Designing a minibinder against a DUF669 protein

The target is a DUF669 domain-containing protein from Lactobacillaceae, and the sequence here may be just one domain of it. The site is a set of strands and loops offering lysines, an arginine and exposed aromatic rings, with the proline-rich C-terminal stretch nearby.

Target sequence: MSLFITDSNNVFGMSVQEAGLYNVKVIKAQVTKTKDRKLPMLTLDVEVIDGKYKGGQIRFQNLVWDDEDQEHLETSVKRFNTLVMAVGVQDGVAIDSLNQIAQGIQNKQLSVDVEWGNPNNKGQVYLEIRGYHPVNPDGSQPNGVKRPNAGQASPVNNQPQISNPFPNHSNDPFASSKGTIDVKDSDLPF

Starting binder, 63 residues in three helices: NREFEAFARIYENFLPIVVELSDKEAEAILARMKRYAEATGSPQMMELYESGEYAFDMLLKAQ

The predicted pose of the binder on its target:
Amino acid sequence: MSLFITDSNNVFGMSVQEAGLYNVKVIKAQVTKTKDRKLPMLTLDVEVIDGKYKGGQIRFQNLVWDDEDQEHLETSVKRFNTLVMAVGVQDGVAIDSLNQIAQGIQNKQLSVDVEWGNPNNKGQVYLEIRGYHPVNPDGSQPNGVKRPNAGQASPVNNQPQISNPFPNHSNDPFASSKGTIDVKDSDLPF
Amino acid sequence: NREFEAFARIYENFLPIVVELSDKEAEAILARMKRYAEATGSPQMMELYESGEYAFDMLLKAQ
Repeated sequence: MSLFITDSNNVFGMSVQEAGLYNVKVIKAQVTKTKDRKLPMLTLDVEVIDGKYKGGQIRFQNLVWDDEDQEHLETSVKRFNTLVMAVGVQDGVAIDSLNQIAQGIQNKQLSVDVEWGNPNNKGQVYLEIRGYHPVNPDGSQPNGVKRPNAGQASPVNNQPQISNPFPNHSNDPFASSKGTIDVKDSDLPF
Repeated sequence: NREFEAFARIYENFLPIVVELSDKEAEAILARMKRYAEATGSPQMMELYESGEYAFDMLLKAQ
């Protein structure tokens, strides 16, 4: 009995390795909050739908709803409006919550401007979405700007891409009473 | 297998959990995930660990 039969459709996709403008599909959207100020936040994962990096993902992209004062509120409204208009929401629709947005944009398509972010204190550099637009009929356009070689040496996967092998079997396998997770190799099934 | 399933479930809940934790606690979880992925040699577990690092980086920048 063979271990498997080779299948060109059952391969991991190429990670996105260039900045640029990408046509994408929203593959995950959820509402959470910022760490310090506890502001409402929409988190997006998107997947490139055409071109060189088709199947590549740009993940954990955050949009913060900040209504601290009028200027922040107007900026937040403009930012979230830009997103919902990019996925094709009609003019004049009332948006009541970030959860409404998260549910409504699942599987919707748009284009996104993508740039490399600043290195963190570990020298890691990740892609960040800087703008949202309607789908580009000319297709995705990588611009040739590759990941800066900051901090370097580590062969870290530039843009980690995972098919979740257990779509939502349990929502909290470490629901300990203290809100702190103390995890050791010997204390886990893995 | 069961170990990979548990690792994937930690990842699935990472963002909701880590928002409630201190940065030190979140770093400790990531370090343990890294160590376990390295010990097993599993590319899939390494990608789950790296996903956690990406998520944490983006979360810290959202403040």

All structures and effects are computed, not measured, and come from comparing predicted interfaces. Each round mutates the incumbent, the best design so far. Mutated residues always belong to the binder, and the partners they touch belong to the target.

Round 1 tries F4V, D57N and A62P. Phe4 rests on target Pro165 and Phe166, Asp57 hydrogen bonds to Asn120 and lies against Tyr126, and Ala62 touches Asn62. Against the starting design, these mutations are predicted to leave a far poorer binder. No reliable pose emerges, so there are no new contacts to read. Proline may disrupt the end of helix 3, but its effect is not isolated.

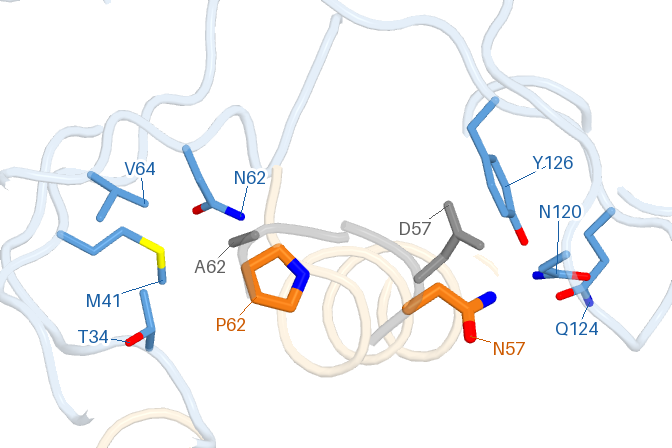
A62P and D57N overlaid on the earlier pose near target Asn62, Asn120 and Tyr126, with old side chains gray, new ones orange and target residues blue. These views use one predicted model apiece and draw its polar contacts as dashes; the text counts only contacts that most of the models share.

Round 2 makes E50A, E53D and A55N. Glu50 contacts target Val156, Asn157 and Pro160, Glu53 forms a salt bridge with Lys122, and Ala55 sits on Phe60. The prediction: a much worse binder. Again the placement is too uncertain to interpret. Shortening an acid and putting a polar group against an aromatic ring are both plausible costs.

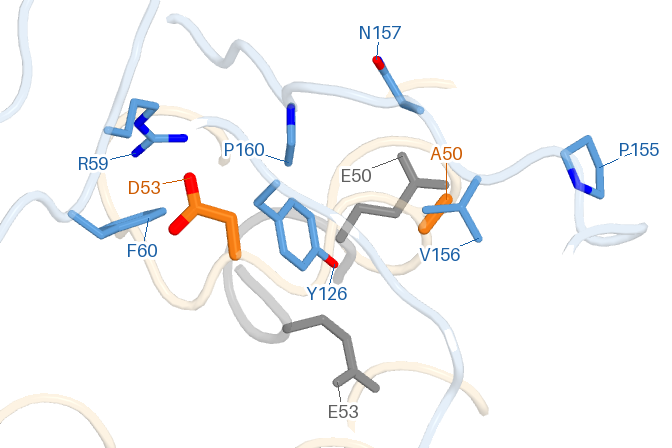
E50A and E53D overlaid on the earlier pose, with target Arg59, Tyr126, Val156 and Asn157.

Round 3 brings R32N, E47Q and Y54H. Arg32 has no steady partner, and Glu47 leans on target Ile162. Tyr54 hydrogen bonds to Gln61, Gln159 and the backbones of Arg59 and Leu127, with Phe60 and Tyr126 among its packing partners. Introduced together, the mutations produce a predicted gain in binding, and this becomes the incumbent.

Asn32 stays clear of the target and Gln47 only grazes Gln161. His54 gives up the hydrogen bonds but still lies against Arg59, Phe60 and Tyr126. The pose shifts, letting binder Asp57 reach target Lys122 and hydrogen bond to Tyr126, while binder Val19 gains Lys35. A smaller ring may let helix 3 seat better, though no mutation can be credited alone.

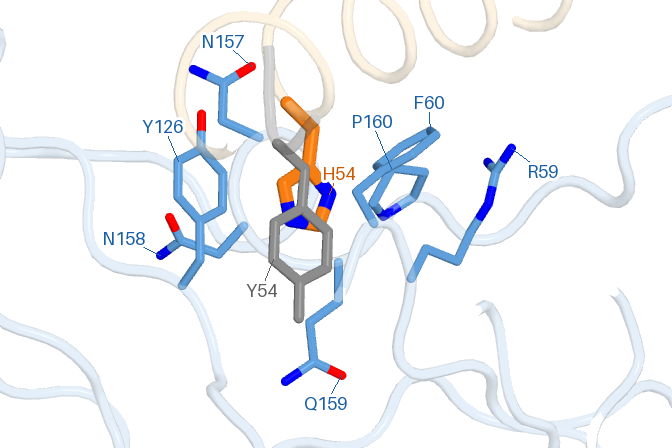
Y54H beside target Arg59, Phe60 and Tyr126.

Round 4 tests Q44E, H54Q and Q63N. Gln44 has no regular contact, His54 packs as just described, and Gln63 brushes target Asp36 and Arg37. Against the incumbent, the set is predicted to give a far poorer binder. Glu44 finds no partner and Asn63 makes only glancing contacts. Gln54 hydrogen bonds to the Arg59 backbone and still meets both aromatics, but the binder moves and Asp57 loses target Lys122 and Tyr126. A flexible amide may hold this spot less well than a ring.

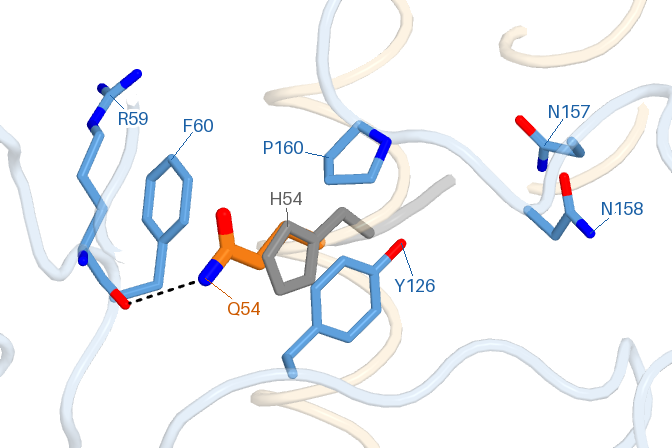
H54Q with target Arg59, Phe60 and Tyr126.

Round 5 combines Y11L, E50D and K61E. Tyr11 hydrogen bonds to target Arg59, Glu50 now just skims Val156 and Asn157, and Lys61 engages Glu128 and the Asn118 backbone. The computed result: a worse binder. Leu11 and Asp50 have no steady contacts, and Glu61 puts a negative charge beside target Glu128. Turning a salt bridge into repulsion is a likely cause, alongside the lost tyrosine hydroxyl.

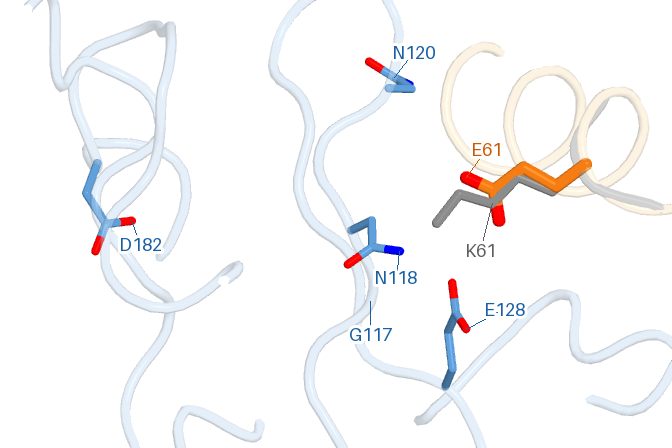
K61E near target Asn118, Asn120 and Glu128.

Round 6 makes S22W, Q47I and E50Q. All three old residues touch lightly: Ser22 at target Lys35, Gln47 at Gln161, and Glu50 at Val156 and Asn157. In the incumbent, these changes produce a large predicted loss in binding. None of the replacements keeps a partner, and in the altered pose the backbones of binder Val18 and Leu21 lose their hydrogen bonds to target Lys35. Tryptophan may distort the loop that receives this lysine.

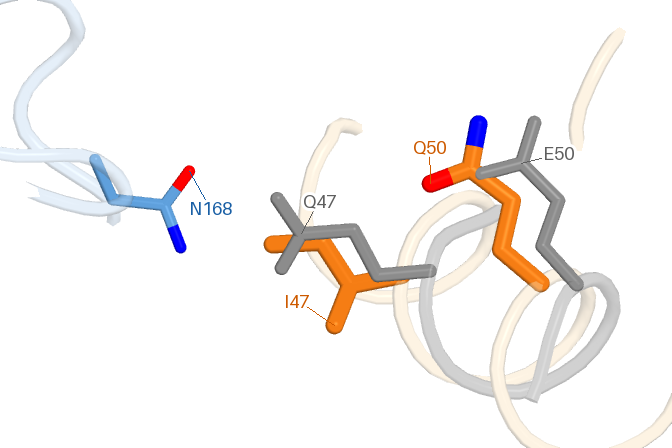
Q47I and E50Q near target Asn168, with the old binder overlaid on the new pose.

Round 7 tries E20R, E50D and E53F. Glu20 pairs with target Lys33 and Glu53 with Lys122, while Glu50 remains peripheral. Compared with the incumbent, the variant is predicted to be a far poorer binder. Arg20 and Asp50 contact nothing steadily, Phe53 lies on Lys122 and Gln124, and binder Asp57 loses its own bridge to Lys122. Packing apparently cannot replace charge pairing on this lysine-rich surface.

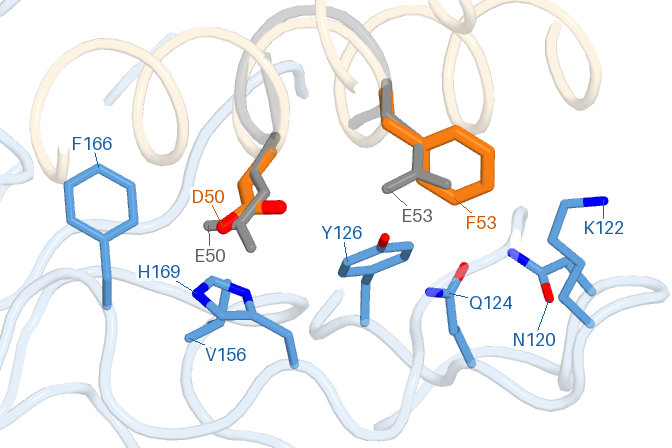
E53F and E50D with target Lys122, Gln124 and Tyr126, the old binder overlaid on the new pose.

Round 8 introduces E12W, L15V and L48K. Glu12 lies against target Phe166, Leu15 grazes Lys28, and Leu48 grazes Pro165. The expected effect: a worse binder. Trp12 and Lys48 go unpartnered, while Val15 reaches Phe60. Binder Val18 and Val19 lose contacts with target Lys33 and Lys35, suggesting that the shift costs helix 1 more than it gains.

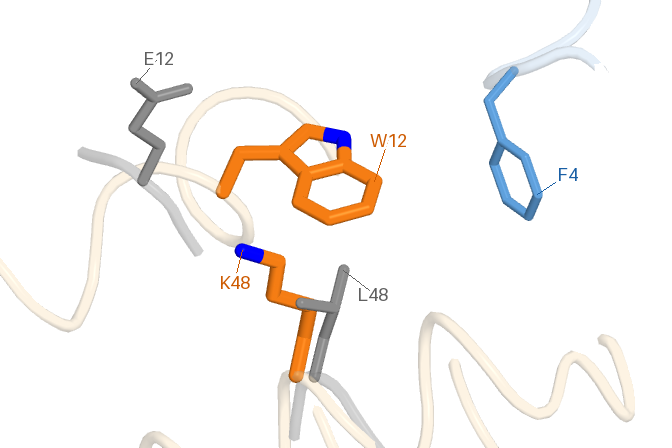
E12W and L48K with target Phe4, the old binder overlaid on the new pose.

Round 9 tests E20D, S51E and H54Q. Glu20 bridges to target Lys33, Ser51 hydrogen bonds to Arg59, and His54 lies on Arg59, Phe60 and Tyr126. Added to the incumbent, they produce a large modelled loss in binding. The new contacts look reasonable: Asp20 pairs with Lys38, Glu51 pairs with Arg59, and Gln54 touches both aromatics. Yet binder Asp57 loses target Lys122 and its Tyr126 hydrogen bond, as in round 4. That recurrence casts suspicion on H54Q without isolating it.

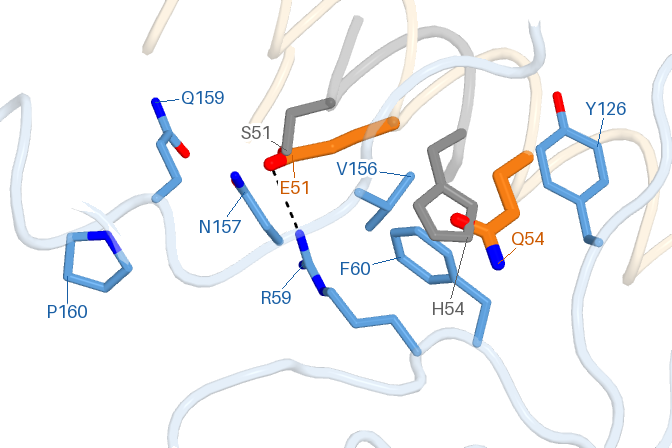
H54Q and S51E beside target Arg59, Phe60 and Tyr126.

Round 10 makes Q47Y, E50Q and Q63N. Gln47 is in faint contact with target Gln161, Glu50 with Val156 and Asn157, and Gln63 with Asp36 and Arg37. Against the incumbent, the combination is predicted to give a better binder, and it takes over.

Tyr47 hydrogen bonds to target Arg59, a reach and chemistry that isoleucine lacked in round 6. Asn63 hydrogen bonds to both the side chain and backbone of Asp36, while Gln50 has no steady partner. With the pose adjusted, binder Ile10 meets target Leu188 and Ser51 meets Phe60. Two weak contacts have become specific ones, which probably explains the gain. E50Q and Q63N each appeared in an earlier losing set, so neither guarantees improvement.

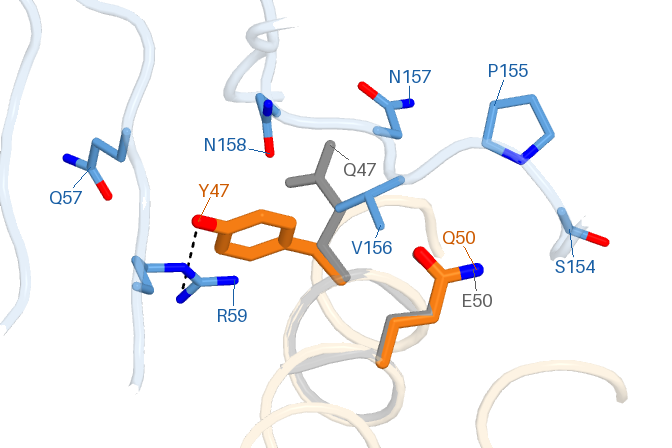
Q47Y and E50Q near target Gln57 and Arg59, with the old binder overlaid on the new pose.

Round 11 tries F4T, D23E and R35K. Phe4 and Arg35 of the binder have no steady contacts in this pose, while Asp23 forms a salt bridge with target Lys35. The prediction: a much worse binder. Thr4 and the new lysine stay off the target, and Glu23 scarcely reaches its partner. Binder Glu20 also loses its bridges to Lys33 and Lys38. Side-chain length seems to matter here even when charge is preserved.

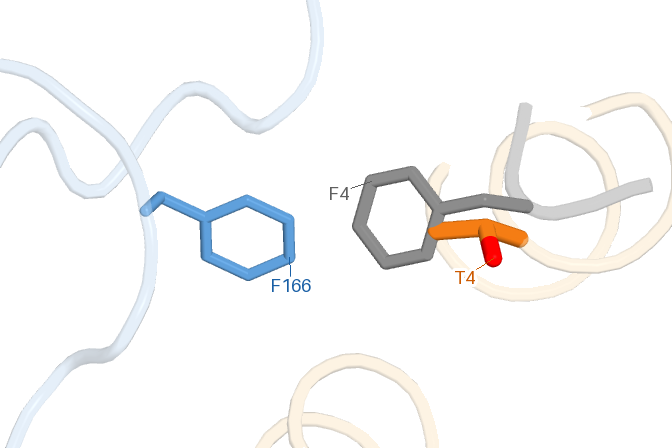
F4T with target Phe166, the old binder overlaid on the new pose.

Round 12 combines A28F, Q50Y and A62F. Ala28 and Gln50 lack regular partners, and Ala62 touches target Asn62. Placed in the incumbent, the mutations produce a large predicted drop in binding. Only Phe62 engages the target, at Asn62 and Val64, and the pose moves. The contacts do not explain the drop, though added bulk could disturb the binder's fold or seating.

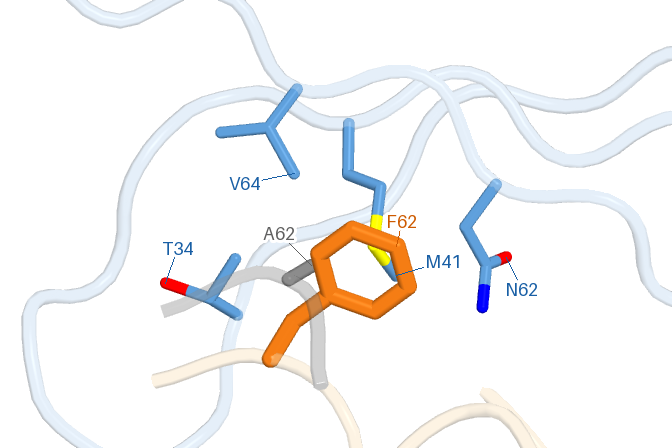
A62F among target Thr34, Met41, Asn62 and Val64.

Round 13 introduces R2M, F7M and Y36I. Arg2 has no partner, Phe7 brushes target Leu188, and Tyr36 rests on Pro189. Relative to the incumbent, this is predicted to be a poorer binder. None of the new residues holds a contact, and binder Ile10 and Leu60 lose target Leu188 and Lys35, respectively. The two rings may help retain the target's C-terminal end.

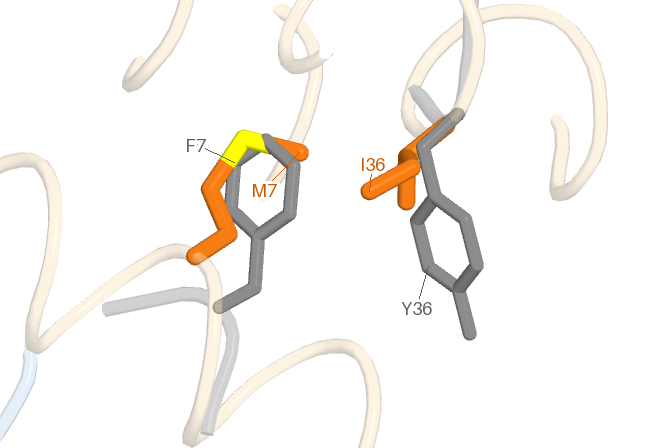
Y36I and F7M, with the old binder overlaid on the new pose and no target residue near enough to draw.

Round 14 makes N1T, S22Y and M58H. Asn1 is unpartnered and Ser22 skims target Lys35. Met58 lies on Phe60 and Tyr126, its backbone hydrogen bonded to Asn62. The modelled outcome: a far worse binder. Thr1 and Tyr22 make no steady contact, and His58 keeps methionine's partners. However, binder Val19 loses its packing and Glu20 its salt bridge at target Lys33. As in round 6, a large residue at 22 may unsettle the loop, and histidine may also suit the aromatic patch less well than methionine.

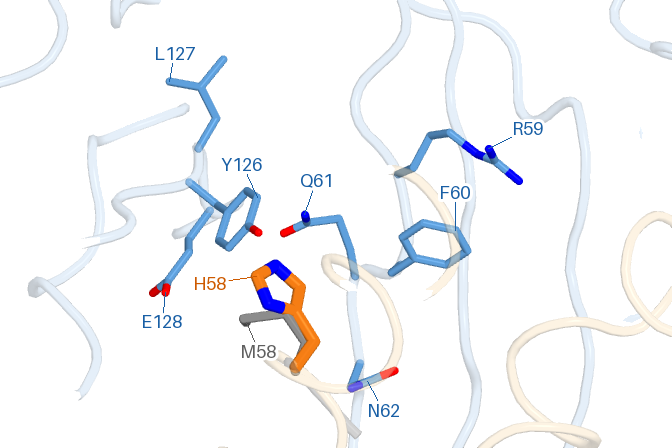
M58H with target Phe60, Asn62 and Tyr126.

Round 15 tests E53I, A55V and A62V. Glu53 engages target Lys122 and Gln124, Ala55 sits on Phe60, and Ala62 touches Asn62. Introduced into the incumbent, they produce a large predicted loss in binding. Ile53 only grazes Tyr126 and Val156, Val55 stays on Phe60, and Val62 moves to Thr34 and Val64. Binder Glu20 loses both lysine bridges. Removing the acid probably hurts, and branched side chains may push helix 3 out of position.

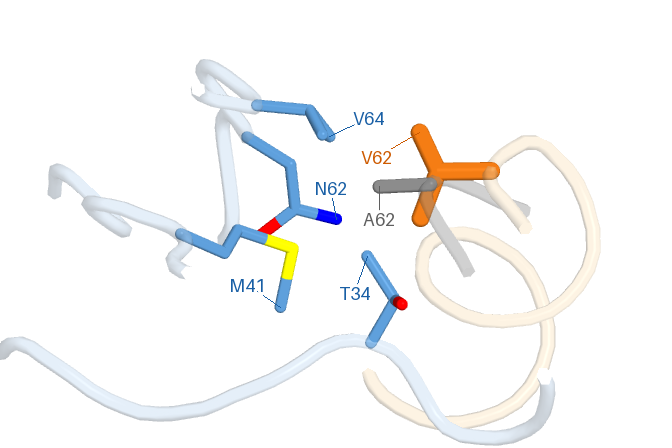
A62V beside target Thr34, Met41, Asn62 and Val64.

The best design is the one from round 10, carrying R32N, E47Y, E50Q, Y54H and Q63N relative to the start. It is predicted to bind far better than the starting design, with a confidently modelled interface.

Final sequence: NREFEAFARIYENFLPIVVELSDKEAEAILANMKRYAEATGSPQMMYLYQSGEHAFDMLLKAN

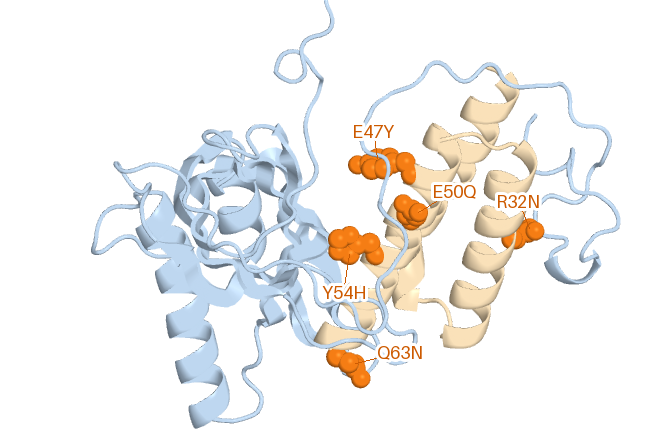
The final complex, with the target pale blue, the binder pale orange and side chains that differ from the start as orange spheres.

The predictions favor a binder whose third helix covers target Phe60 and Tyr126 with His54, Ala55 and Met58. Around that patch they favor matched charges: binder Glu20 for target Lys33 and Lys38, Asp23 for Lys35, Glu53 and Asp57 for Lys122, and Lys61 for Glu128. Hydrogen bonds from binder Tyr47 and Ser51 to target Arg59, and from Asn63 to Asp36, complete the polar rim, while binder Ile10 and Tyr36 supply packing for target Leu188 and Pro189.

Because mutations always came in groups, the cautions are inferences. The predictions disfavor removing or reversing those charges, changing the length of the acids at binder positions 20, 23 and 53, putting glutamine at 54, and enlarging the small residues at 22, 55 and 62.